The binder covers a largely hydrophobic surface on the toxin component of a Micromonospora toxin-antitoxin system. One target helix presents alanines and branched side chains, followed by a row of glutamates, while neighboring helices add a patch of leucines and valines. The binder, a 63-residue minibinder, lays two helices across this surface. All structures and outcomes described here are computed predictions, and none comes from an experiment.

Target sequence: MLNRAVMLSPRGIVAVIAAHELSHVELHERLGSHTGQIPQWFDEGLAVLVSNAPRYLRPDGTVDRCRVSSDDALPVTRAEWLRAASADEQVYAKAACQVSRYVDAHGGGRAVLDLIDRLHRGDTFADVVGGV

Starting binder: MSREEVLRRYPKVISKVAERLEPFFKDQFKDGGSEEIFEFIKEFIEENIEELAKEQSKYFSDD

Predicted complex (target, then binder):
Amino acid sequence: MLNRAVMLSPRGIVAVIAAHELSHVELHERLGSHTGQIPQWFDEGLAVLVSNAPRYLRPDGTVDRCRVSSDDALPVTRAEWLRAASADEQVYAKAACQVSRYVDAHGGGRAVLDLIDRLHRGDTFADVVGGV
Amino acid sequence: MSREEVLRRYPKVISKVAERLEPFFKDQFKDGGSEEIFEFIKEFIEENIEELAKEQSKYFSDD
Repeated sequence: MLNRAVMLSPRGIVAVIAAHELSHVELHERLGSHTGQIPQWFDEGLAVLVSNAPRYLRPDGTVDRCRVSSDDALPVTRAEWLRAASADEQVYAKAACQVSRYVDAHGGGRAVLDLIDRLHRGDTFADVVGGV
Repeated sequence: MSREEVLRRYPKVISKVAERLEPFFKDQFKDGGSEEIFEFIKEFIEENIEELAKEQSKYFSDD
């Protein structure tokens, strides 16, 4: 059982989970009707980055936040994600790695807003990210 | 997310956070049940809203 003081610290599980869930809300509100055009792995990987989750990321301040990489395709649907997360404790780290590398390749902090803008203009997720 | 946007949206978040945290708090909140966990999480979010918004703005703010 985790100590309450550890759980409530700035980097404790409560703060990480709260930031993770707020990331989903923010992304979905900005995407609106385009929410279905984002694969689940991107949504979850971004939430790991936004929450600065120490279990799944290289330390804050590193250029490449990727801790665990994978050449395998990552889960696209919510159902596939839930199954993968049940079977592979590293799937969050793998998704975060791919999102971190997208961010690095597309101008850093603006990269997510640029993706959202392009989806609203009619581009597909593959159009924006496929050149990575 | 701005502070105002976080305040508007955190009710959506509280139940998700509570669901994920319940196994960690079950023994500590056993007598009070899930309502004490919800209030605890709500108070935590409200007390830390500026820090939570700061993390969101790294990826969702046009600076």

Each variant carries edits to the binder and is compared with its parent, the best design so far.

The first variant combines Arg9Lys, Lys16Arg and Arg20Lys. Binder Arg9 touches target Val25 and forms salt bridges with Glu26 and Glu29, while the other two residues meet target Glu21. Introduced into this binder, the edits are predicted to be neutral for binding. Lys9 loses the bridge to target Glu29, Arg16 gains one to target Glu21, and Lys20 keeps its predecessor's. With every charge conserved, gains and losses may cancel. The parent stays.

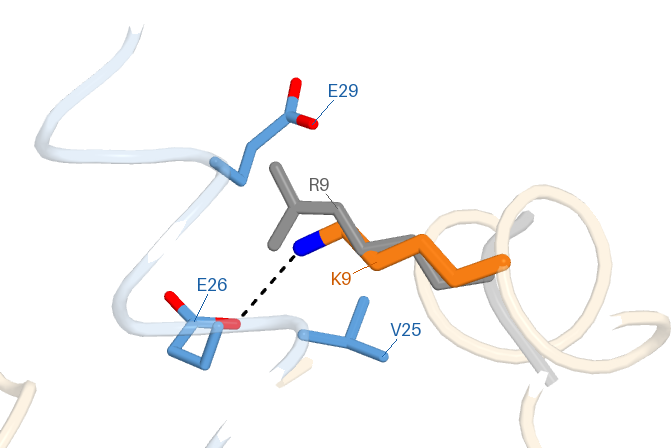
Arg9Lys beside target Val25, Glu26 and Glu29, with the old side chain gray, the new orange and the target blue. Dashes in these pictures mark polar contacts in a single prediction; the description keeps to bonds found in a majority of the models.

Next come Ser2Thr, Val17Ala and Gln28Asp. Binder Ser2 has no steady contact, Val17 rests on target Ile17, Ala18 and Glu21, and Gln28 reaches target Met1. Predicted binding is level with the parent, which is retained. Ala17 and Asp28 only graze the target, but binder Ile45 now meets target Ala18, so packing elsewhere may compensate.

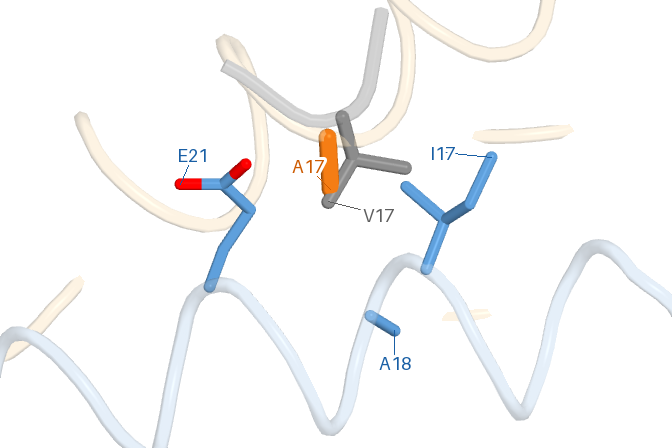
Val17Ala beside target Ile17, Ala18 and Glu21.

Phe24Ile, Leu52Tyr and Asp62Ser alter three separate contacts: Phe24 with target Met7, Leu52 with target Ala18, Ala19 and Leu22, and Asp62 with target Arg110. Predicted affinity worsens, and the binder cannot be placed reliably. Tyrosine may be too bulky against the target helix, although removing the Asp62 salt bridge could also matter.

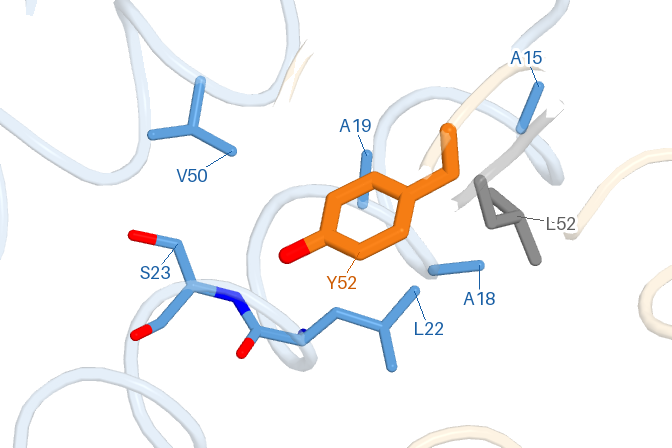
Leu52Tyr beside target Ala15, Ala18, Ala19 and Leu22.

Arg9Lys returns with Phe25Tyr, editing the arginine beside the target's glutamates and a first-helix ring that touches target Met7 and Val14. The pair is a neutral change for modelled binding and is not kept. Lys9 still pairs with target Glu26 and Tyr25 still covers target Val14, which apparently suffices.

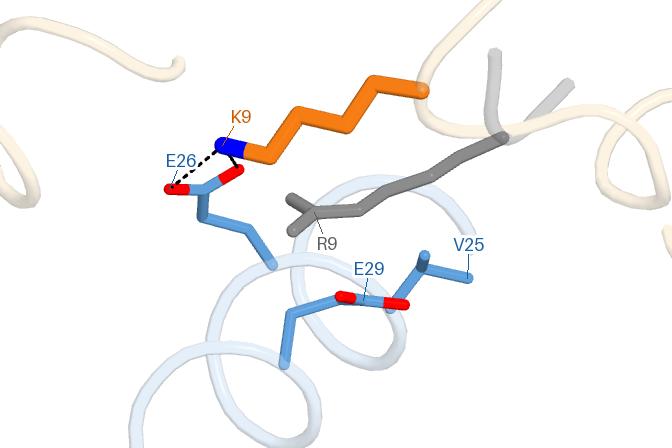
Arg9Lys beside target Val25, Glu26 and Glu29.

Another variant carries Val13Gln, Gln56Ala and Lys58Leu. Binder Val13 and Gln56 both lie against target Leu22, Gln56 also hydrogen bonds to the backbone of target Ala19, and Lys58 is peripheral. Predicted binding falls below the parent's, with no dependable arrangement of the complex. Plausible costs are the deleted hydrogen bond and a polar side chain beside a leucine.

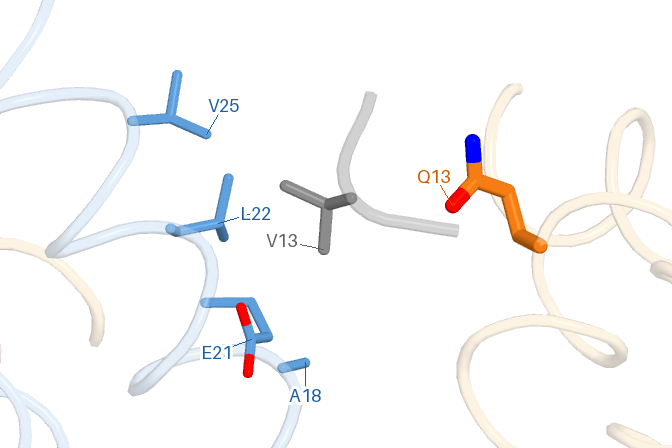
Val13Gln, overlaid on the parent's pose, near target Glu21 and Leu22.

Arg20Gln, Phe25Lys and Leu52His replace, respectively, a salt bridge to target Glu21, a ring on target Met7 and Val14, and a leucine on target Ala18, Ala19 and Leu22. Computed affinity worsens sharply, and the binder's position becomes uncertain. Putting polar groups on nonpolar surface while removing a charge pair probably imposes several penalties at once.

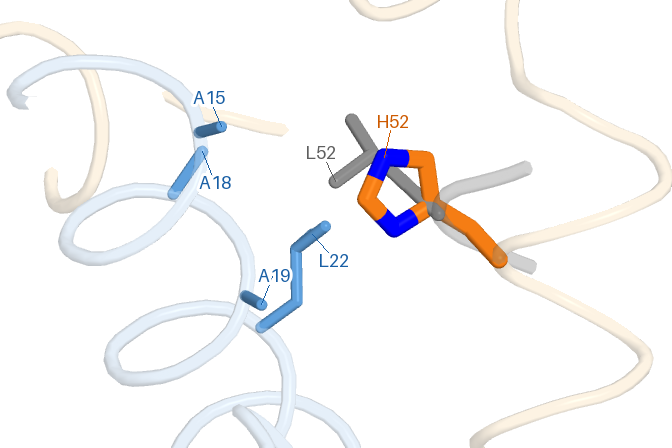
Leu52His beside target Ala18, Ala19 and Leu22.

Met1Ala and Phe60Ala trim side chains at opposite ends of the binder. Both original residues touch target Glu26, and Phe60 also contacts target Leu27, Arg30, Leu46 and Val112. Together the edits are predicted to be neutral, and the parent stays. Neither alanine holds a steady contact, but the binder docks differently, so the ring is not shown to be dispensable in the original arrangement.

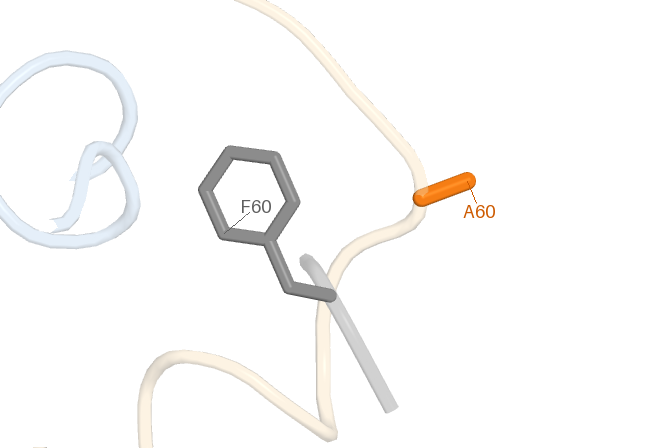
Phe60Ala, with the parent overlaid on the new pose and no target residue near enough to draw.

Asp27Ser and Phe60Asn change a residue with no steady contact and that same ring. Predicted binding drops far below the parent's, and no reliable pose emerges. Asparagine may suit the hydrophobic patch poorly, but ring loss alone cannot explain the result, given the alanine variant.

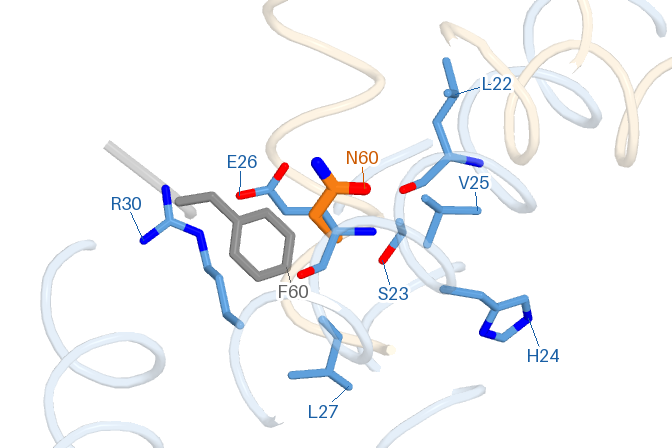
Phe60Asn, overlaid on the parent's pose, near target Glu26, Leu27 and Arg30.

Phe24Glu, Phe44Tyr and Tyr59Glu edit three binder aromatics. Phe24 touches target Met7, Phe44 covers target Leu8, Val14 and Ala15, and Tyr59 sits among target Leu46, Leu49, Val50, Val103 and Val112. Expected affinity is much worse, with no trustworthy placement. Burying a carboxylate among leucines and valines is a likely cost, though it is not tested alone.

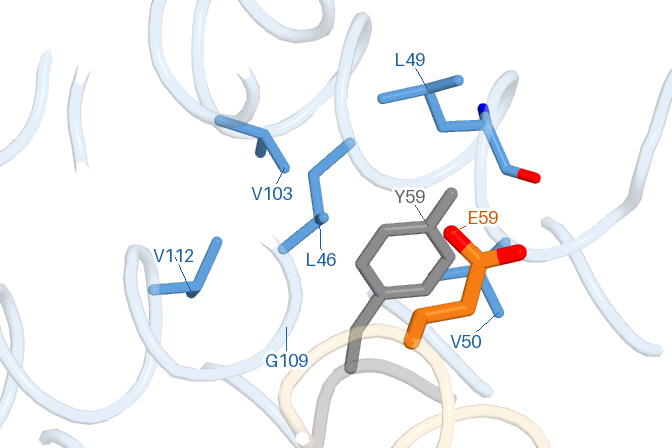
Tyr59Glu among target Leu46, Leu49, Val50, Val103 and Val112.

Val17Ala now accompanies Glu55Met. Binder Val17 lies on target Ile17, Ala18 and Glu21, whereas Glu55, on the second helix, only brushes target Val50 and Asn52. Introduced together, the edits are a predicted improvement for binding, and this variant becomes the parent. Met55 settles against target Ala19 and Ser51, Ala17 makes little contact, and binder Ile45 again reaches target Ala18. Methionine's flexible nonpolar chain plausibly fits here better than a carboxylate. The earlier Val17Ala variant is neutral, which points toward Met55 without isolating it.

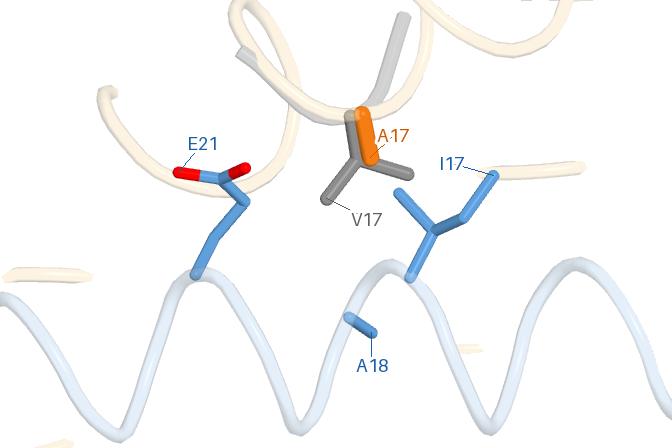
Val17Ala beside target Ile17, Ala18 and Glu21.

On this parent, Ala17Glu and Leu52Gln replace an alanine skimming target Ile17 and the leucine over target Ala18, Ala19 and Leu22. Modelled binding goes down. Glu17 finds no steady partner, while Gln52 hydrogen bonds to the backbone of target Ala15 and Ala19, and binder Leu21 loses target Ile13 and Val14. The new bonds apparently do not repay the lost packing, and the added negative charge near target Glu21 may also hurt.

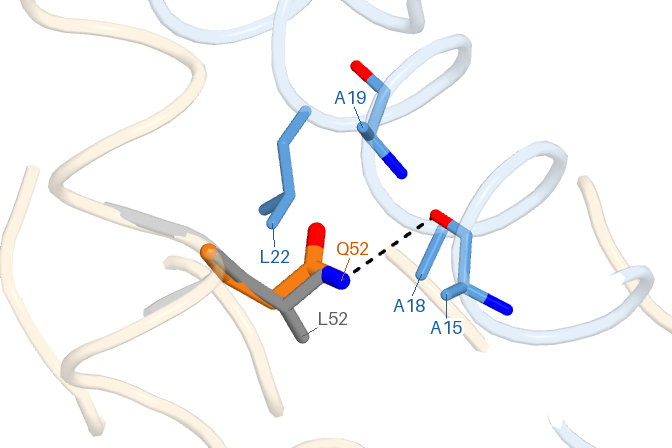
Leu52Gln beside target Ala15, Ala18, Ala19 and Leu22.

The next edits are Val13Ala, Gln28Asp and Phe44Ser. In the parent, Val13 touches target Leu22, Gln28 grazes target Pro10, and Phe44 lies on target Arg11, Val14 and Ala15. Predicted affinity improves greatly, and all three edits pass into the new parent. Ala13 meets target Glu21 and Leu22, and binder Tyr10 gains contact with that leucine, while Asp28 and Ser44 have no steady partners. Smaller side chains may let the helices seat better, but the contacts do not fully explain so large a gain.

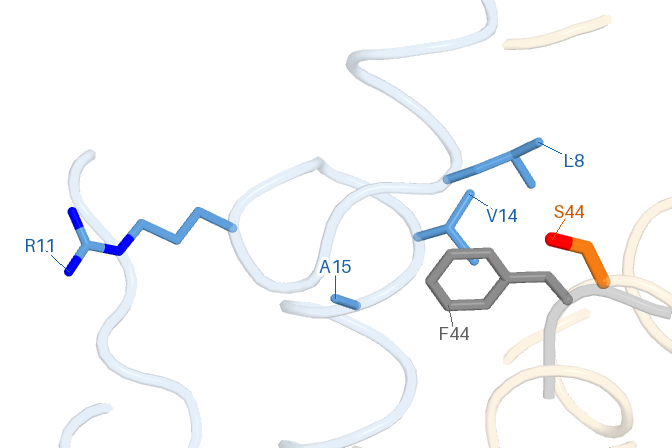
Phe44Ser beside target Leu8, Arg11, Val14 and Ala15.

Phe25Tyr, Ser44Phe and Glu50Asp follow. Of the binder residues replaced, only Phe25 has a steady contact, with target Val14. The combination is a large setback for predicted binding. Tyr25 shifts to target Pro10, Phe44 returns to target Val14 and Ala15, and binder Tyr10 loses its packing against target Glu26. The restored ring may make local contacts at the expense of the overall fit.

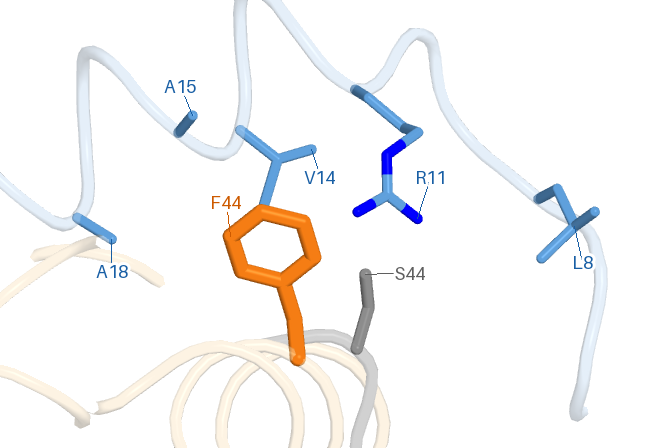
Ser44Phe beside target Arg11, Val14 and Ala15.

Ser44Phe is then paired with Gln56Leu. Binder Ser44 has no steady partner, but Gln56 hydrogen bonds to the backbone of target Ala19 and Ser23. Computed binding is far down relative to the parent. Phe44 touches target Leu8 and Val14, and Leu56 lies against target Leu22 and Val50. Leucine cannot replace the amide's hydrogen bonds, so either that loss or the bulk at position 44 could be responsible.

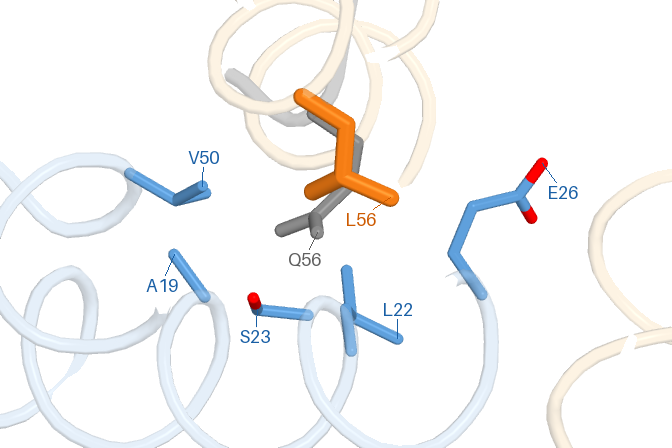
Gln56Leu beside target Ala19, Leu22, Ser23 and Val50.

Phe24Gln and Leu52Ile replace a ring that now only skims target Ile17 and a leucine resting on target Ala15 and Ala18. Predicted affinity worsens greatly. Gln24 remains marginal, Ile52 trades target Ala18 for Ala19, and binder Leu21 loses target Ile13. Every variant that replaces Leu52 fares worse, suggesting that leucine's shape matters as well as its hydrophobicity, though each includes other edits.

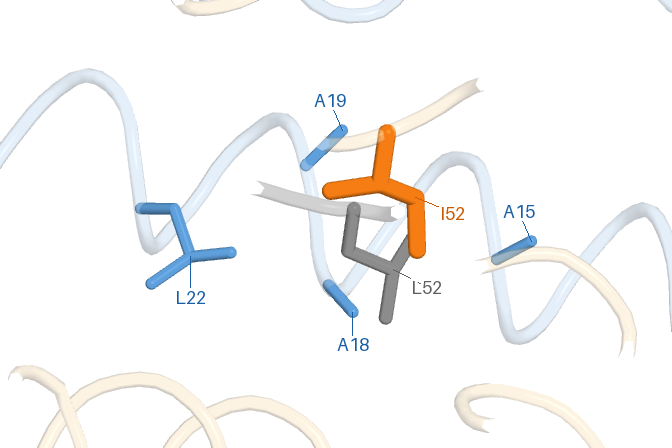
Leu52Ile beside target Ala15, Ala18 and Ala19.

Phe25Tyr, Ser44Phe and Gln56Leu together change the ring on target Val14, the unengaged serine and the glutamine bonded to the target backbone. In this binder they are predicted to be a major setback. Tyr25 keeps target Val14, Phe44 covers target Val14 and Ala15, and Leu56 touches target Leu22, Ser23 and Val50. Added nonpolar contact seems not to offset the missing hydrogen bonds and altered fit. All three variants restoring Phe44 do far worse, which implicates that ring without proving it the cause.

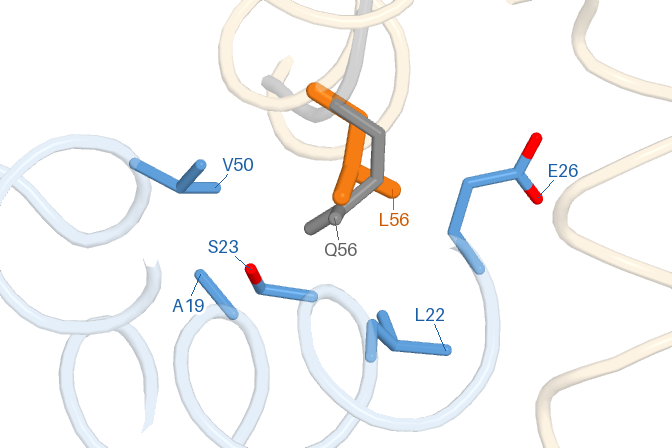
Gln56Leu beside target Ala19, Leu22, Ser23 and Val50.

The best design overall carries Val13Ala, Val17Ala, Gln28Asp, Phe44Ser and Glu55Met. It is predicted to bind far better than the starting binder, and its interface is modelled with confidence.

Final binder: MSREEVLRRYPKAISKAAERLEPFFKDDFKDGGSEEIFEFIKESIEENIEELAKMQSKYFSDD

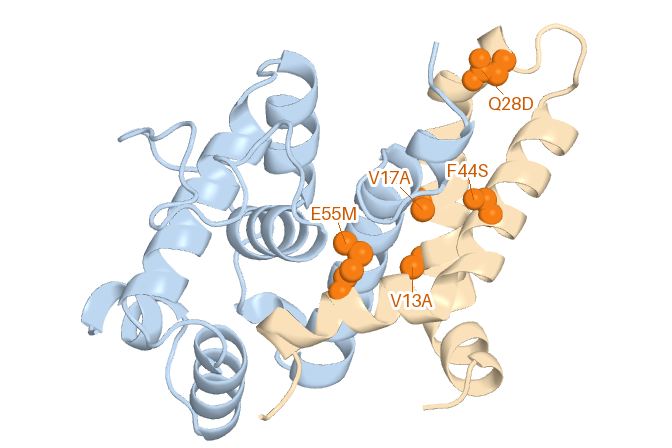
The final complex, with the target pale blue, the binder pale orange and side chains that differ from the start as orange spheres.

Against this target, the predictions favor aromatics at binder positions 59 and 60 for the patch around target Leu46 and Val112. Along the target's central helix, they favor leucine at binder position 52, methionine at 55 and a glutamine at 56 that can hydrogen bond to the backbone. On the binder's first helix, Tyr10, Leu21 and Phe25 supply packing, while positive side chains at 9 and 20 pair with target Glu26 and Glu21. Small residues are preferred at binder positions 13, 17 and 44, although these preferences come from combined edits. The predictions argue against polar or differently shaped replacements for Leu52, charges facing the hydrophobic surfaces, loss of the Gln56 amide and a return to a large ring at position 44.